Target, the flagellar basal body rod protein FlgB from Burkholderiaceae: MSIDLVSAIVSKALDGLFVRQTVTADNIANANSDGFTPARISFEDALRAAASPRHGDEPTRVSERVAGVTPTLDLAAMNRSEGVQLDQEIATASETSARYAMLTGMLDRTLQLQTLAIKGV

Starting nanobody: QVQLVESGGGLVQPGGSLRLSCVASGFTFLNSPGLEMGWFRQAPGKEREGLSLISLDGGGTTSYSDSVKGRFTISRDNAKNTVYLQMNSLKPEDTAVYYCVAQIVTRSGSTKYWGQGTQVTVSS

Co-folded model of the target and the binder:
Amino acid sequence: MSIDLVSAIVSKALDGLFVRQTVTADNIANANSDGFTPARISFEDALRAAASPRHGDEPTRVSERVAGVTPTLDLAAMNRSEGVQLDQEIATASETSARYAMLTGMLDRTLQLQTLAIKGV
Amino acid sequence: QVQLVESGGGLVQPGGSLRLSCVASGFTFLNSPGLEMGWFRQAPGKEREGLSLISLDGGGTTSYSDSVKGRFTISRDNAKNTVYLQMNSLKPEDTAVYYCVAQIVTRSGSTKYWGQGTQVTVSS
Repeated sequence: MSIDLVSAIVSKALDGLFVRQTVTADNIANANSDGFTPARISFEDALRAAASPRHGDEPTRVSERVAGVTPTLDLAAMNRSEGVQLDQEIATASETSARYAMLTGMLDRTLQLQTLAIKGV
Repeated sequence: QVQLVESGGGLVQPGGSLRLSCVASGFTFLNSPGLEMGWFRQAPGKEREGLSLISLDGGGTTSYSDSVKGRFTISRDNAKNTVYLQMNSLKPEDTAVYYCVAQIVTRSGSTKYWGQGTQVTVSS
């Protein structure tokens, strides 16, 4: 798997995590609203599927497939919800923030290493 | 002003079929990132249940709840700003008010729009 493909996958994961954080914040803001259905989003399975090898795959086909991944509503998770469960939303927000920070840190370190490699001429 | 208008509800016998329509107006959507449309229902005394969603990005990904998978089919007509729910093999348990929903989930926030609902009654 090329470094460019890995960076594309991580970038799409960051997009998904940011959307999840936004949705979770909206759920928390509506914790006291009667009849509010909390939104749940999913992207990890779709991203994993897009990045997986398939018969006849060209390298550009995989990159195009990854680029097409967007977060979507998770109907099953929304149906399991009985309104906003504030402790669960806060836990999701904390996990999402930690994952986001970890992935941005990994990208920053990768970029720094690439910069050092270029300057090492 | 965003509006969702449902139609196609009514009375039907068990085993019958209905096709619901939801016409959307009031914003540019369809092929918009983060926009999904679909159907929820609520029977008397029960919580609202999500039935099916269709994504308006990429390939138009669909999802279904286990309670309706195989019997209901969601589709869209972008030219008409309309989403359909084809309901086959209807059962008395499908009796409910059916709501169209449009939900935009983006980096900026989550916005949800509901229709006023259409009654579906499945009875002998």

The nanobody begins against FlgB's hydrophobic Leu73 and Leu75, while its CDR3 loop reaches the target's helical Val19 and Asp26 and loop residue Thr37. Numbering is sequential along each chain, and substitutions are always in the binder. Every structure and binding outcome here comes from computation rather than experiment.

## Trial 1: CDR2 and CDR3

Binder Leu53 rests on target Leu73 and Leu75, Asp57 hydrogen-bonds to target Thr70, and Ser108 has no steady partner. Is predicted binding worse or better with Leu53Asn, Asp57Gly and Ser108Ile?

Result: Far worse. No reliable pose emerges, possibly because hydrophobic packing at position 53 is lost.

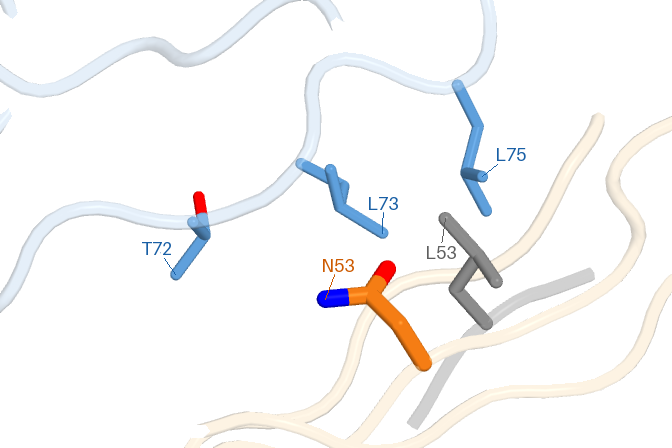
Leu53Asn, old side chain gray and new orange, with target Thr72, Leu73 and Leu75 in blue. In every panel, a dashed line is a polar contact in that particular model; the text counts only contacts that most of the models share.

## Trial 2: Position 109

Binder Gly109 grazes target Thr22. How would Gly109Ser change engagement?

Result: It strengthens predicted engagement, and this variant becomes the current lead. Serine also only grazes Thr22, so contacts do not explain the gain.

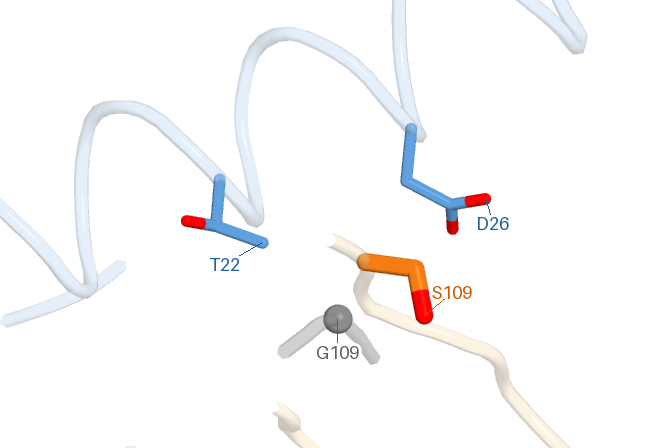
Gly109Ser with target Thr22 and Asp26.

## Trial 3: Position 59

Binder Gly59, in CDR2, makes no lasting target contact. Is Gly59Ser an upgrade or a downgrade?

Result: Neither; a sideways move in predicted binding. Serine finds no partner either, and the current lead stays.

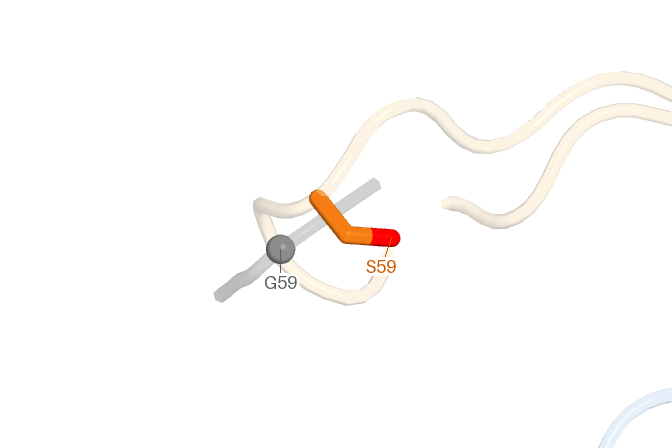
Gly59Ser, with no target residue near enough to draw.

## Trial 4: CDR1 and CDR3

Binder Glu36 lies against target Thr72 and Leu73, hydrogen-bonding to the latter's backbone. Thr106 and Arg107 brush target Thr22 and Phe18, respectively. Is binding worse or better with Glu36Gln, Thr106Gln and Arg107Tyr?

Result: Far worse, as modelled. Both glutamines preserve the old contacts, while Tyr107 has no steady one. So small a contact change hardly explains the drop; the altered charges may matter.

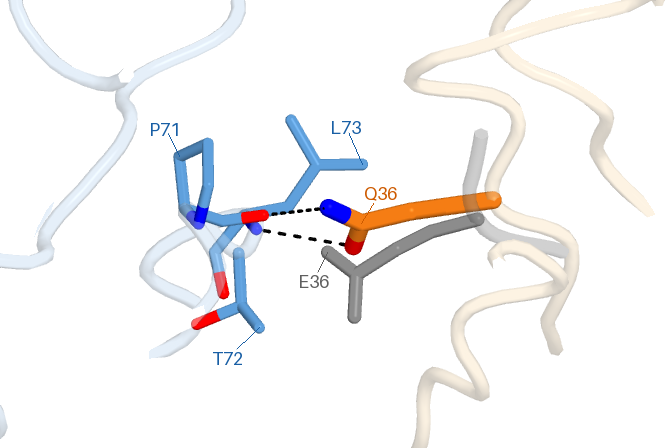
Glu36Gln with target Pro71, Thr72 and Leu73.

## Trial 5: Position 112

Binder Lys112, in CDR3, hydrogen-bonds to the backbone of target Thr37. How would Lys112Gln change engagement?

Result: It strengthens computed engagement and is carried forward. Glutamine keeps the bond and adds packing against target Phe36. Binder Leu35 also meets target Leu73, and binder Arg48 bonds to the backbone of target Gly35. A neutral amide may sit more comfortably against this loop than a positive charge.

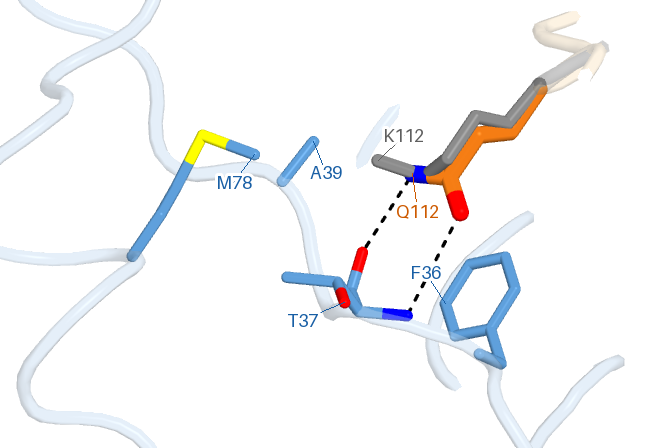
Lys112Gln with target Phe36, Thr37, Ala39 and Met78.

## Trial 6: Positions 35, 109 and 110

Binder Leu35 contacts target Leu73, Ser109 skims target Thr22, and Ser110 nestles against target Thr22, Val23 and Asp26. Is combining Leu35Met, Ser109Asn and Ser110Lys an upgrade or a downgrade?

Result: A predicted downgrade. Met35 loses its contact, and Asn109 and Lys110 only graze Asp26. Despite gains elsewhere, lysine may be too long to sit against the helix.

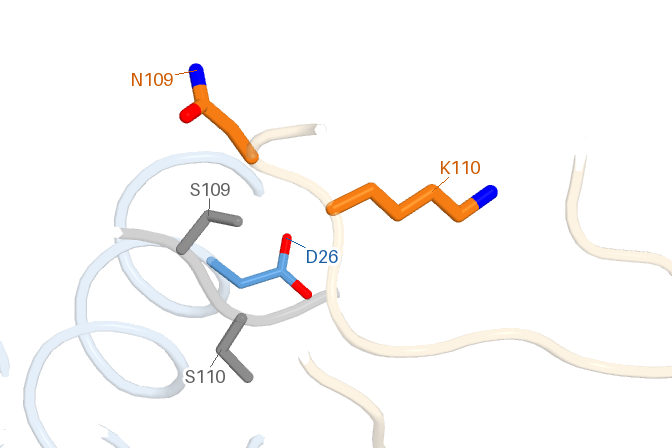
Ser110Lys and Ser109Asn with target Asp26, the old binder laid onto the new pose.

## Trial 7: Positions 53, 57 and 110

Binder Leu53 covers the target's leucine pair, Asp57 bonds to target Thr70, and Ser110 meets the target helix. Is binding worse or better with Leu53Asp, Asp57Asn and Ser110Arg?

Result: Far worse in prediction, with no dependable pose. Burying aspartate against leucines is a plausible cause, though the other substitutions may contribute.

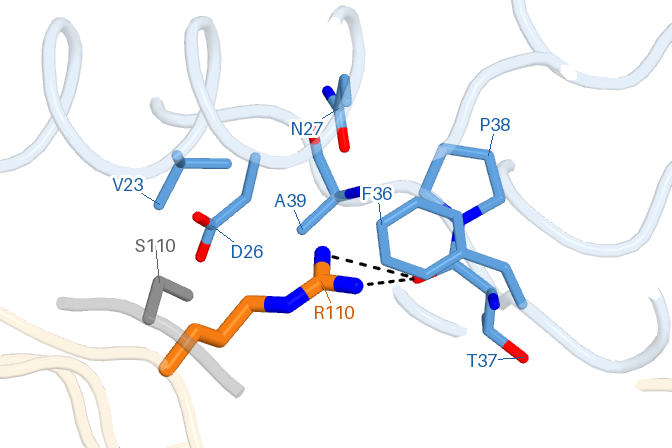
Ser110Arg with target residues including Val23, Asp26 and Asn27.

## Trial 8: Position 53

Binder Leu53 sits against target Leu73 and Leu75. How would Leu53Lys alone change engagement?

Result: It greatly weakens predicted engagement. This substitution is enough to leave the pose uncertain, suggesting that the patch needs a nonpolar partner.

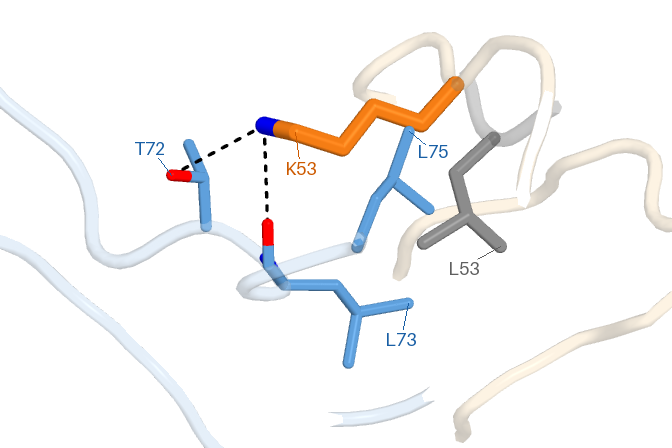
Leu53Lys with target Thr72, Leu73 and Leu75.

## Trial 9: Position 36

Binder Glu36 touches target Thr72 and Leu73 and bonds to the Leu73 backbone. Is Glu36Gln alone an upgrade or a downgrade?

Result: A computed downgrade. Glutamine retains those contacts, while binder Leu35 leaves target Leu73 and binder Pro33 meets target Val19. The negative charge may help, but the contacts give no clear reason.

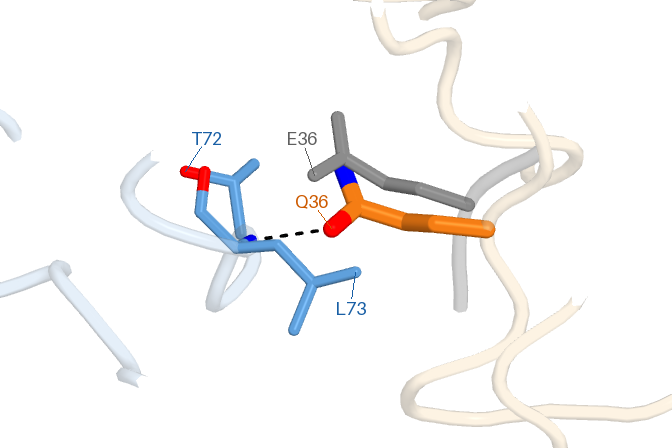
Glu36Gln with target Thr72 and Leu73.

## Trial 10: Along CDR3

Binder Gln103 leans on target Leu73, Ser110 lies along the target helix, and Thr111 brushes target Asp26. Is binding worse or better with Gln103Tyr, Ser110His and Thr111Asn?

Result: Worse, by prediction. Tyr103 spans target Ala39, Leu73 and Met78. His110 contacts target Asp26 and Ala39 but leaves Thr22 and Val23, and Asn111 has no steady partner. Binder Arg107 gains a salt bridge to target Asp15. Crowding or burial of polar groups may outweigh the added contacts.

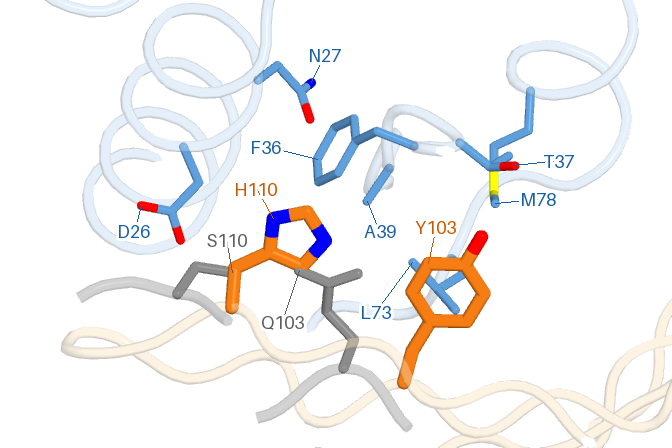
Ser110His and Gln103Tyr with target residues including Asp26, Ala39, Leu73 and Met78.

## Trial 11: Positions 59, 103 and 110

Binder Gly59 lacks a partner, Gln103 touches target Leu73, and Ser110 meets target Thr22, Val23 and Asp26. How would Gly59Ser, Gln103Phe and Ser110Ala change engagement?

Result: They strengthen modelled engagement, and all three enter the current lead. Phe103 spans target Ala39, Leu73 and Met78, Ala110 fits against target Val23 and Asp26, and Ser59 remains free. Binder Arg107 gains a salt bridge to target Asp15 and a backbone hydrogen bond to target Thr22. A nonpolar ring on the hydrophobic patch and a small residue by the helix probably suit the site, though neither is tested alone.

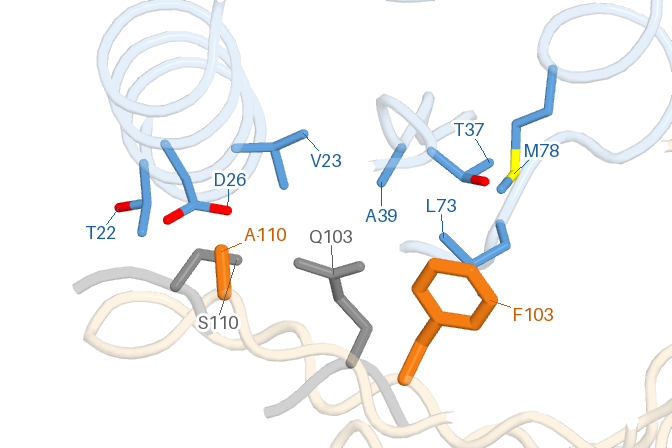
Gln103Phe and Ser110Ala with target residues including Val23, Asp26, Ala39, Leu73 and Met78.

## Trial 12: Positions 35, 36 and 103

Binder Leu35 now has no steady contact, Glu36 holds target Thr72 and Leu73, and Phe103 covers target Ala39, Leu73 and Met78. Is combining Leu35Val, Glu36Val and Phe103Trp an upgrade or a downgrade?

Result: A downgrade in expected binding. Val35 stays unengaged and Trp103 adds target Thr37, but Val36 loses Thr72 and the hydrogen bond to Leu73. Binder Arg107's salt bridge also disappears. These polar losses may outweigh the extra packing.

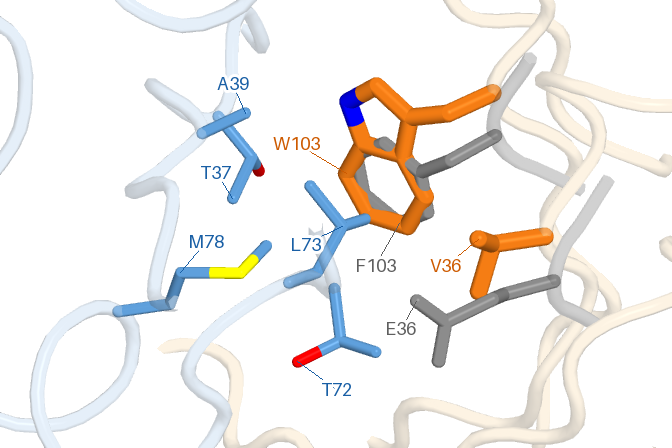
Phe103Trp and Glu36Val with target Thr37, Ala39, Thr72, Leu73 and Met78.

## Trial 13: Positions 107, 110 and 112

Binder Arg107 engages target Asp15, Phe18 and Thr22; Ala110 meets target Val23 and Asp26; Gln112 holds target Phe36 and Thr37. Is binding worse or better with Arg107Tyr, Ala110Leu and Gln112Val?

Result: Far worse, as computed. Leu110 keeps alanine's contacts, but Tyr107 retains only Phe18, Val112 disengages, and binder Phe40 and Trp114 leave target Thr37. Losing the salt bridge and hydrogen bonds probably loosens CDR3's hold.

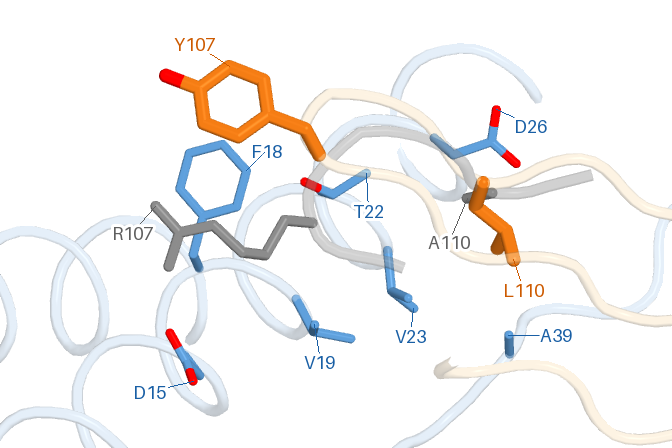
Arg107Tyr and Ala110Leu with target residues including Asp15, Phe18, Val23 and Asp26.

## Trial 14: Position 112 again

Binder Gln112 rests on target Phe36 and bonds to the backbone of target Thr37. How would Gln112Arg change engagement?

Result: It weakens predicted engagement. Arginine keeps these contacts, but binder Phe40, Arg48 and Phe103 lose target Thr37, Gly35 and Ala39, respectively. The longer, charged side chain may disturb the surrounding fit.

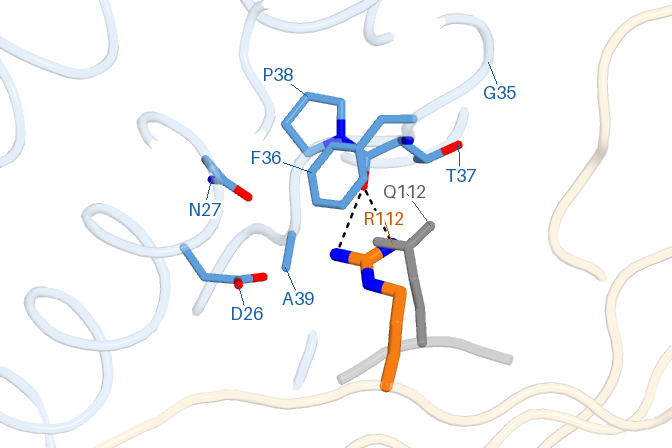
Gln112Arg with target residues including Gly35, Phe36, Thr37 and Ala39.

## Trial 15: Position 53 again

Binder Leu53 contacts target Leu73 and Leu75. Is Leu53Ile an upgrade or a downgrade?

Result: Neither; predicted binding is about the same, and the current lead keeps leucine. Isoleucine contacts only Leu73, but its similar size and nonpolar character apparently suffice.

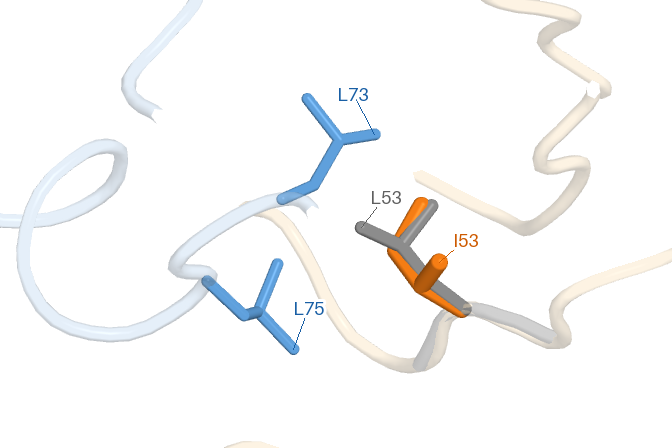
Leu53Ile with target Leu73 and Leu75.

## Trial 16: Positions 53, 103 and 112

Binder Leu53 and Phe103 cover the patch around target Leu73, while Gln112 holds target Phe36 and Thr37. Is binding worse or better with Leu53Tyr, Phe103Val and Gln112Trp?

Result: Far worse in prediction. No trustworthy pose remains to explain why, though added bulk at 53 and 112 and the lost ring at 103 could all contribute.

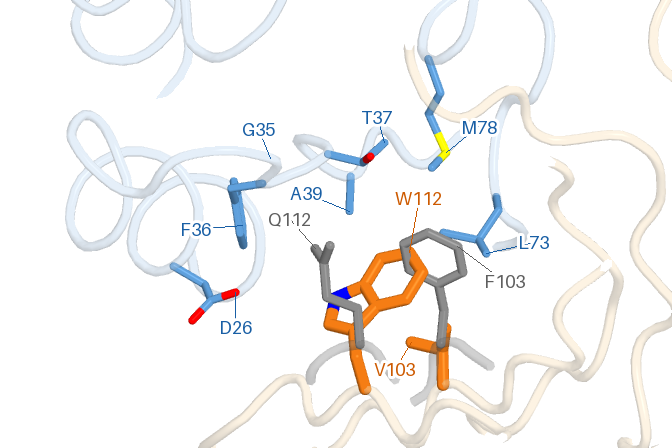
Gln112Trp and Phe103Val with target residues including Phe36, Thr37, Leu73 and Met78.

## What FlgB wants from a binder

The best design comes from trial 11 and carries Gly59Ser, Gln103Phe, Gly109Ser, Ser110Ala and Lys112Gln. Its modelled interface is confident, and its predicted binding is far better than the starting nanobody's.

Final sequence: QVQLVESGGGLVQPGGSLRLSCVASGFTFLNSPGLEMGWFRQAPGKEREGLSLISLDGSGTTSYSDSVKGRFTISRDNAKNTVYLQMNSLKPEDTAVYYCVAFIVTRSSATQYWGQGTQVTVSS

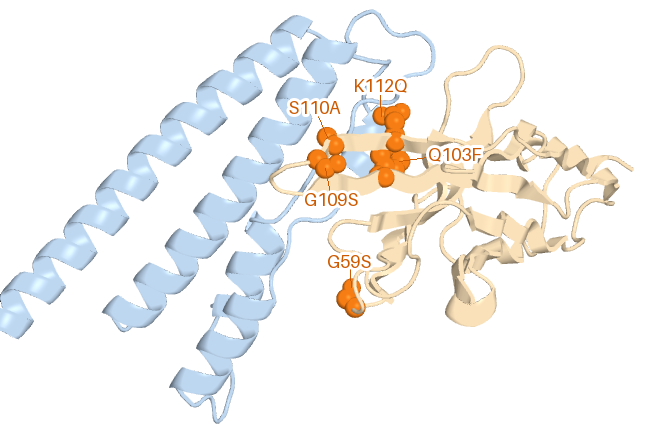
The final complex, target pale blue and binder pale orange, with side chains that differ from the start as orange spheres.

The predictions favor nonpolar cover for target Ala39, Leu73, Leu75 and Met78: leucine or isoleucine at binder position 53, and probably phenylalanine at 103. Around that patch they favor polar anchors, with binder Glu36 bonding to the target's Leu73 backbone, Gln112 to its Thr37 backbone, and Arg107 pairing with its Asp15. Beside the target helix, they favor serine at binder position 109 and a small residue at 110. The preferences at 103, 107 and 110 rest on combined substitutions and are less certain.

They disfavor charge at binder position 53, positive charge at 112, replacing Glu36, and probably bulk at 110. Extra contacts alone do not ensure better predicted binding.